Mutating a minibinder against a UVR domain-containing protein

The target is a UVR domain-containing protein from unclassified Candidatus Gracilibacteria.

Target sequence: MNDYLTRTIAHYVEEGELDSDQADEAEERLRSRDDLDDAIDNEDFDKAQKIIENVINQVTEETKKILKK

Starting binder: SREARRRLVRVLTGALAHFLQSRALARRRVAGGVSPAEGRAAVVATANRIASDLHRYLREERASPRNQRLVDRFLQWMRSKI

Backbone model:
Amino acid sequence: MNDYLTRTIAHYVEEGELDSDQADEAEERLRSRDDLDDAIDNEDFDKAQKIIENVINQVTEETKKILKK
Amino acid sequence: SREARRRLVRVLTGALAHFLQSRALARRRVAGGVSPAEGRAAVVATANRIASDLHRYLREERASPRNQRLVDRFLQWMRSKI
């Protein structure tokens, strides 16, 4: 199995969008999402796009909230 | 097979994420002063690389017509979103 998802998340880190902890969390969430797998399997790439963008946003927003914890 | 389909879905998850990252980066660079044409060219280059990678993957997997169709539909969608 190719590690294409891992390579892709590395691009987010290279561009400064995520740090390495955020990248690990995002990858784990994307790998575990059955709704994402189903969306792609059903050729619903608009939905798949939204799911991926939501995961990236959630990971980013959670880091901002950690400022108080 | 189910296993081949699952592997393909995971490959496409990565390809889709890669494409979205490329568009997001291009949009930020254009907002920062890079020309719109230069931004689009970068996204096109990424899309072409993804297409080449996926076509190679299909050959190496000896993908079924059903799985080939999924990739064709993804590539058609991706190109419509540049």

All structures and effects on binding here are computed, so treat them as plausible estimates rather than measurements.

Problem 1. What does D53L do in the binder's second helix?

Solution. It is predicted to improve binding. The aspartate hydrogen-bonds to target Y4, whereas leucine lies against both Y4 and M1. The added nonpolar contact may outweigh the lost bond, although binder T13 also leaves target L36. This mutant becomes the best design so far.

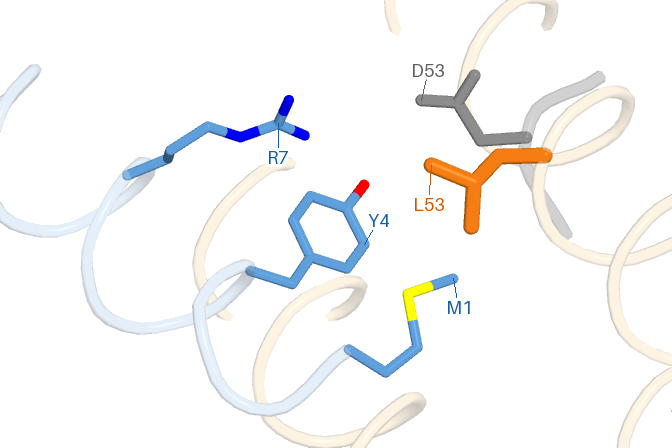
D53L near target M1, Y4 and R7, with the old side chain gray, the new one orange and target residues blue. Throughout, dashed lines are the polar contacts of just the one model drawn; only those that persist from model to model count as bonds in the text.

Problem 2. How does A17L, in the first helix, compare with the best design so far?

Solution. It comes out level in the prediction. Alanine touches target T8, and leucine extends to I9 and Y12 as well. The wider reach brings no evident benefit, so alanine stays.

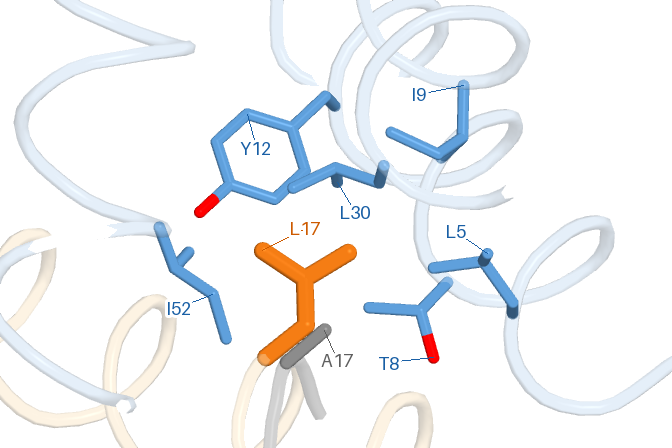
A17L beside target T8, I9 and Y12.

Problem 3. What follows from V11I in the first helix?

Solution. Predicted binding is about the same. Valine touches target M1 and isoleucine touches Y4 instead, apparently an even trade of nonpolar contacts. Valine is retained.

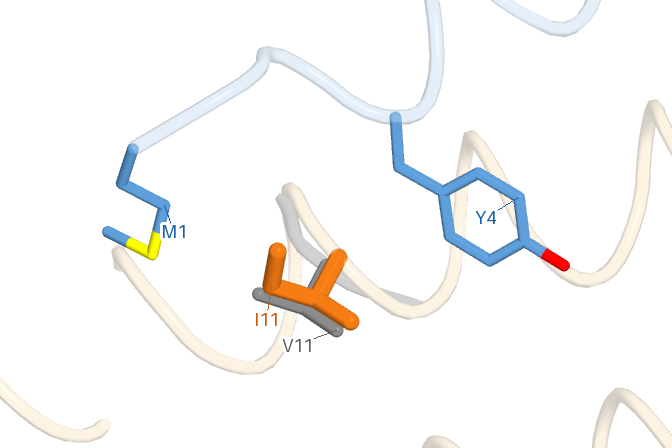
V11I with target M1 and Y4.

Problem 4. How does L20A/R23Q/F74E, spanning the first and third helices, fare?

Solution. It is predicted to impair binding severely and is dropped. Beforehand, binder L20 rests on target Q49 and I52, R23 grazes target Q49 and E53, and F74 meets target F45. The mutant cannot be placed reliably, so its contacts are unknown. Shrinking a leucine and replacing an aromatic ring with a charge may strip away hydrophobic packing, but no single mutation can be blamed.

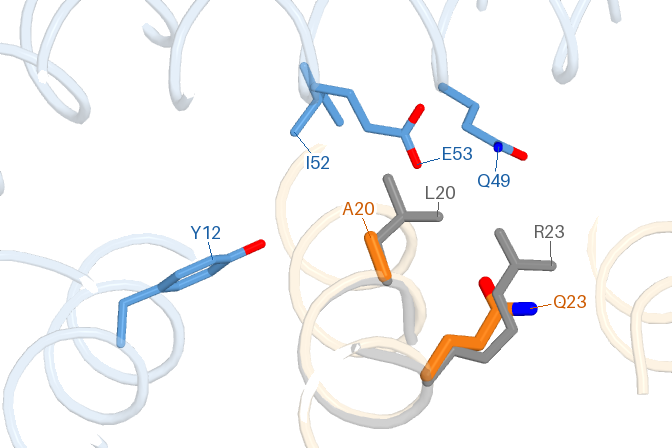
L20A/R23Q overlaid on the earlier design's pose, near target Q49, I52 and E53.

Problem 5. What is the effect of L16F/R28Y/W77A, also in the first and third helices?

Solution. The mutant is expected to reduce affinity and is set aside. Phenylalanine keeps leucine's contacts with target A48 and I52 and adds F45 and Q49. However, R28Y removes a salt bridge to target E17, and W77A gives up target Q49 and a hydrogen bond to D46, keeping only F45. These losses may outweigh gains such as a salt bridge from binder R23 to target E53.

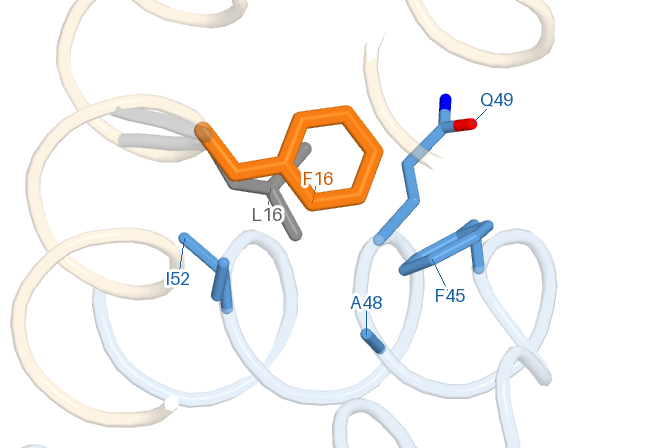
L16F among target F45, A48, Q49 and I52.

Problem 6. Does T13I in the first helix matter?

Solution. It is predicted to be harmless, without an advantage. Threonine touches target L5, and isoleucine adds L36. These leucines seem to accept either branched side chain, and threonine stays.

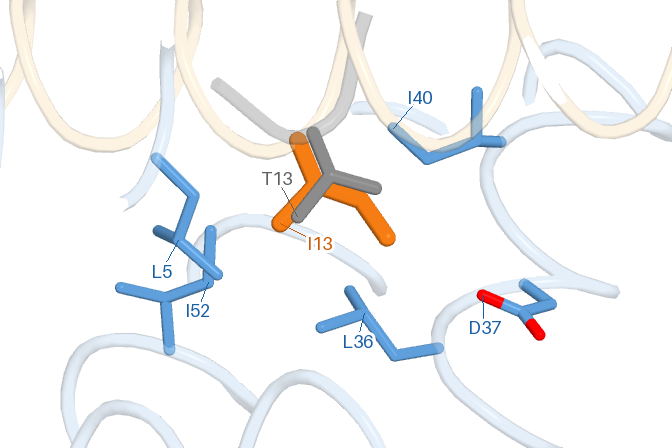
T13I near target L5 and L36.

Problem 7. What happens with L16Y?

Solution. This mutation is predicted to be very harmful and is discarded. Tyrosine keeps target A48 and I52, adds I40, F45 and Q49, and hydrogen-bonds to the F45 backbone, while binder W77 loses its packing against target D46. The contacts alone do not explain so large a drop; perhaps the ring crowds a site sized for leucine.

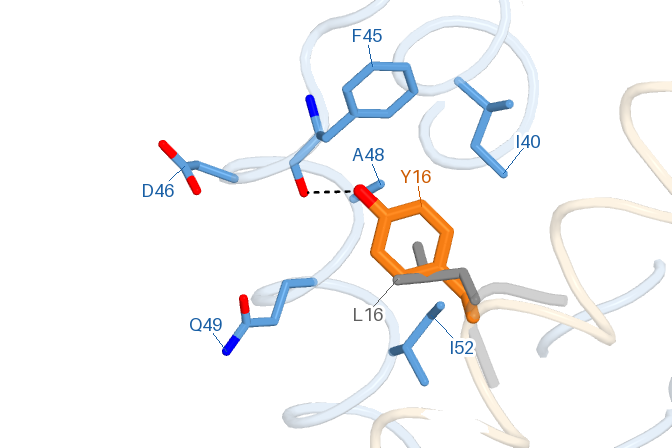
L16Y among target I40, F45, A48, Q49 and I52.

Problem 8. How does L20E compare?

Solution. Expected affinity hardly changes. Glutamate loses leucine's contact with target I52 but stays against Q49 and hydrogen-bonds to it, and binder L16 now reaches that glutamine too. The polar bond may offset the lost hydrophobic contact. Leucine is retained.

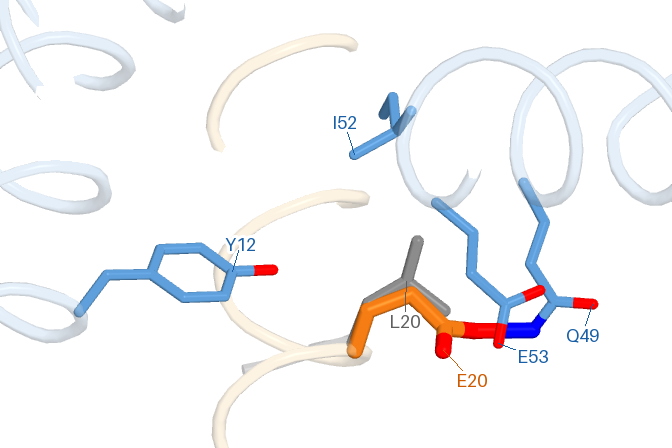
L20E beside target Q49 and I52.

Problem 9. What does A17E/R23T/L25Y do in the first helix?

Solution. It comes out behind in the prediction and is not kept. Binder position 17 trades target T8 for I9 and I52, position 23 loses its faint contact with target Q49 and E53, and position 25 stays against target E15. A charge beside isoleucines is plausibly costly, though that mutation is not tested alone.

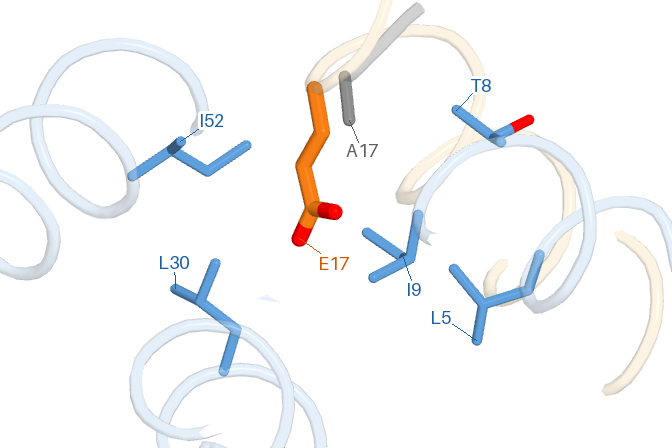
A17E near target T8, I9 and I52.

Problem 10. What does A17L/Q21M/S22A do in the same helix?

Solution. It is predicted to boost binding. Leucine reaches beyond target T8 to L5, I9 and I56. Methionine keeps glutamine's contact with target Y12 and exchanges H11 for I66 and L67. Binder A22 makes a backbone hydrogen bond to target Y12, where serine had no stable partner.

Broader hydrophobic coverage may outweigh the losses, which include the backbone hydrogen bond from binder G14 to target T8. Since A17L alone was neutral, the gain seems to need at least one companion mutation. All three enter the best design so far, joining D53L.

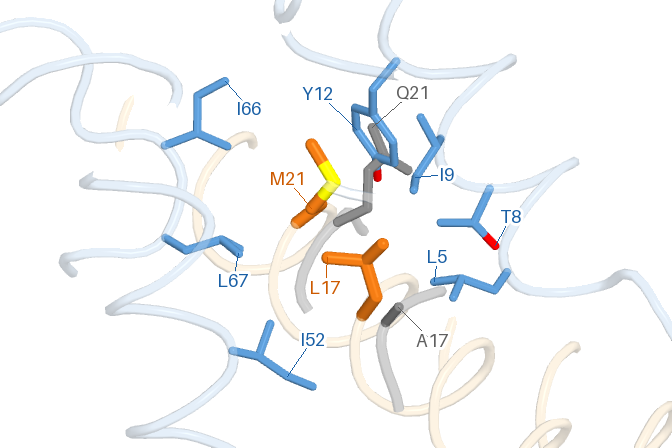
A17L/Q21M with target L5, T8, I9, Y12, I66 and L67.

Problem 11. What happens when L53D restores the starting residue?

Solution. The reversal is expected to enhance affinity and is carried forward. Aspartate stays against target Y4, as leucine did, and regains the hydrogen bond. Meanwhile, binder H18 moves from target Y4 to touch T8 and hydrogen-bond with Y12. Leucine's earlier advantage may have depended on target M1, which it no longer touched before this reversal. A position's preference can thus shift with its surroundings.

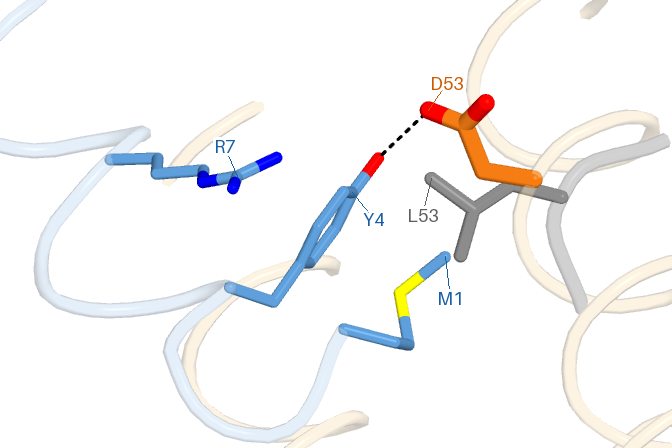
L53D near target M1, Y4 and R7.

Problem 12. How does M21Y fare against the best design so far?

Solution. It comes out far behind in the prediction, so methionine stays. Both side chains touch target Y12 and E17, but tyrosine trades L18 for H11 and E15, and binder H18 loses its hydrogen bonds to target Y12. The rigid ring may disturb an arrangement that flexible methionine allows.

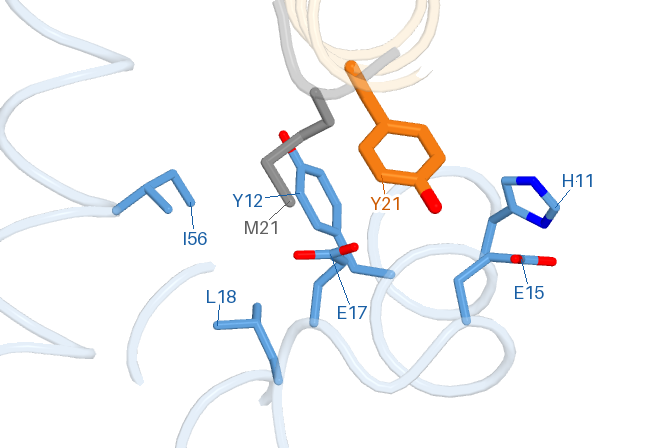
M21Y among target H11, Y12, E15, E17 and L18.

Problem 13. What is the effect of V11L?

Solution. It is predicted to be neutral. Leucine keeps valine's contact with target M1 and adds Y4, while binder R29 gains a salt bridge to target E15. The contacts do not explain the lack of benefit. Valine remains.

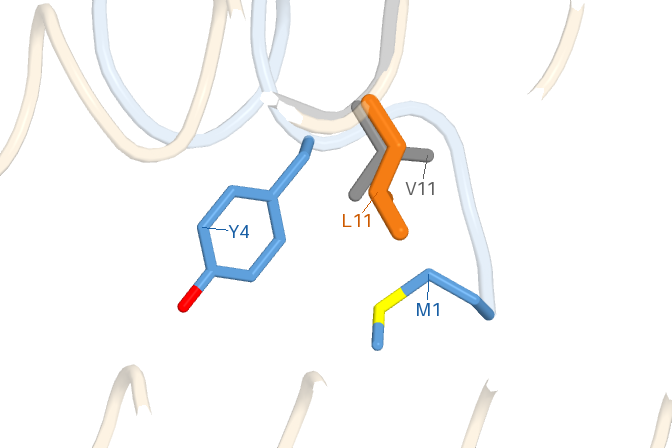
V11L with target M1 and Y4.

Problem 14. Does L25R in the first helix make a difference?

Solution. Predicted binding is essentially unchanged, and leucine stays. It only brushes target E15 and E17, whereas arginine forms salt bridges with both. Such pairs often add little, because the charges already interact well with water.

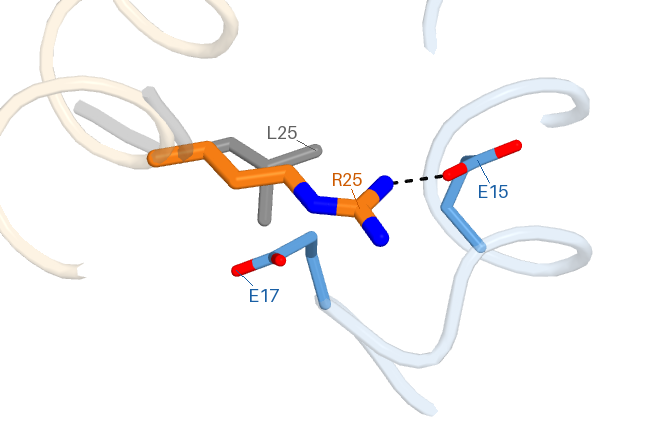
L25R beside target E15 and E17.

Problem 15. What follows from V9I/G14P/M21R in the first helix?

Solution. It is predicted to diminish binding greatly and is dropped. Isoleucine keeps valine's contacts with target D37, I40 and D41. Proline presses against target Y4 and L5, which glycine only skimmed. Arginine keeps target Y12 but trades E17 and L18 for H11. Proline may distort the helix, and losing methionine may also cost, but the effects cannot be separated.

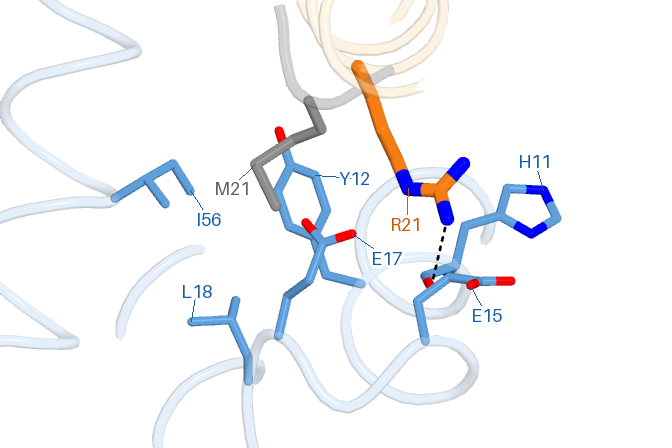
M21R near target H11, Y12, E17 and L18.

Problem 16. How does R10H/I50S/F74Y, with one mutation in each helix, compare?

Solution. The prediction puts it about even, and it is not adopted. Histidine removes a positive charge near target R31 and hydrogen-bonds to D37. Binder position 50 still only grazes target Y4, and tyrosine meets target F45 as phenylalanine did. The individual effects may be small or may cancel.

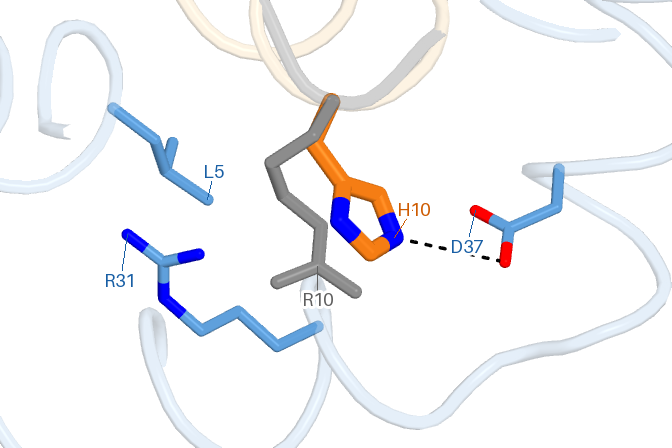
R10H near target L5, R31 and D37.

The best design overall is the mutant from Problem 11, which differs from the start by A17L/Q21M/S22A. It comes out far ahead of the starting binder in the prediction, with a confidently modelled interface.

Final binder: SREARRRLVRVLTGALLHFLMARALARRRVAGGVSPAEGRAAVVATANRIASDLHRYLREERASPRNQRLVDRFLQWMRSKI

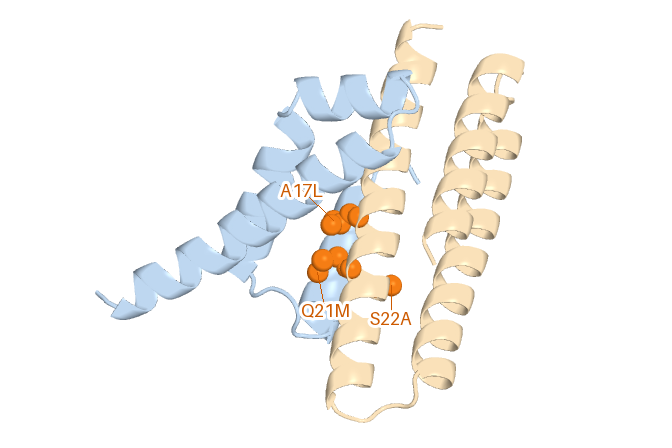
The final complex, with the target pale blue, the binder pale orange and side chains that differ from the start as orange spheres.

The predictions favor a first helix with medium-sized nonpolar side chains: binder L16 against target A48 and I52, binder L17 against target T8, I9 and I56, and binder M21 against target Y12, E17 and L18. In that setting they favor hydrogen bonds from binder H18 and the A22 backbone to target Y12, and from binder D53 to target Y4. The binder's aromatic F74 and W77 cover target F45, while its R5, R28, R73 and K81 pair with target D41, E17, E43 and D46, respectively.

The substitutions tried singly at binder positions 11, 13, 20 and 25 make little predicted difference. The predictions argue against tyrosine at 16 or 21. Less certainly, because the mutations came in groups, they also disfavor charges at 17, 21 or 74, proline at 14, and removing binder R28 or W77.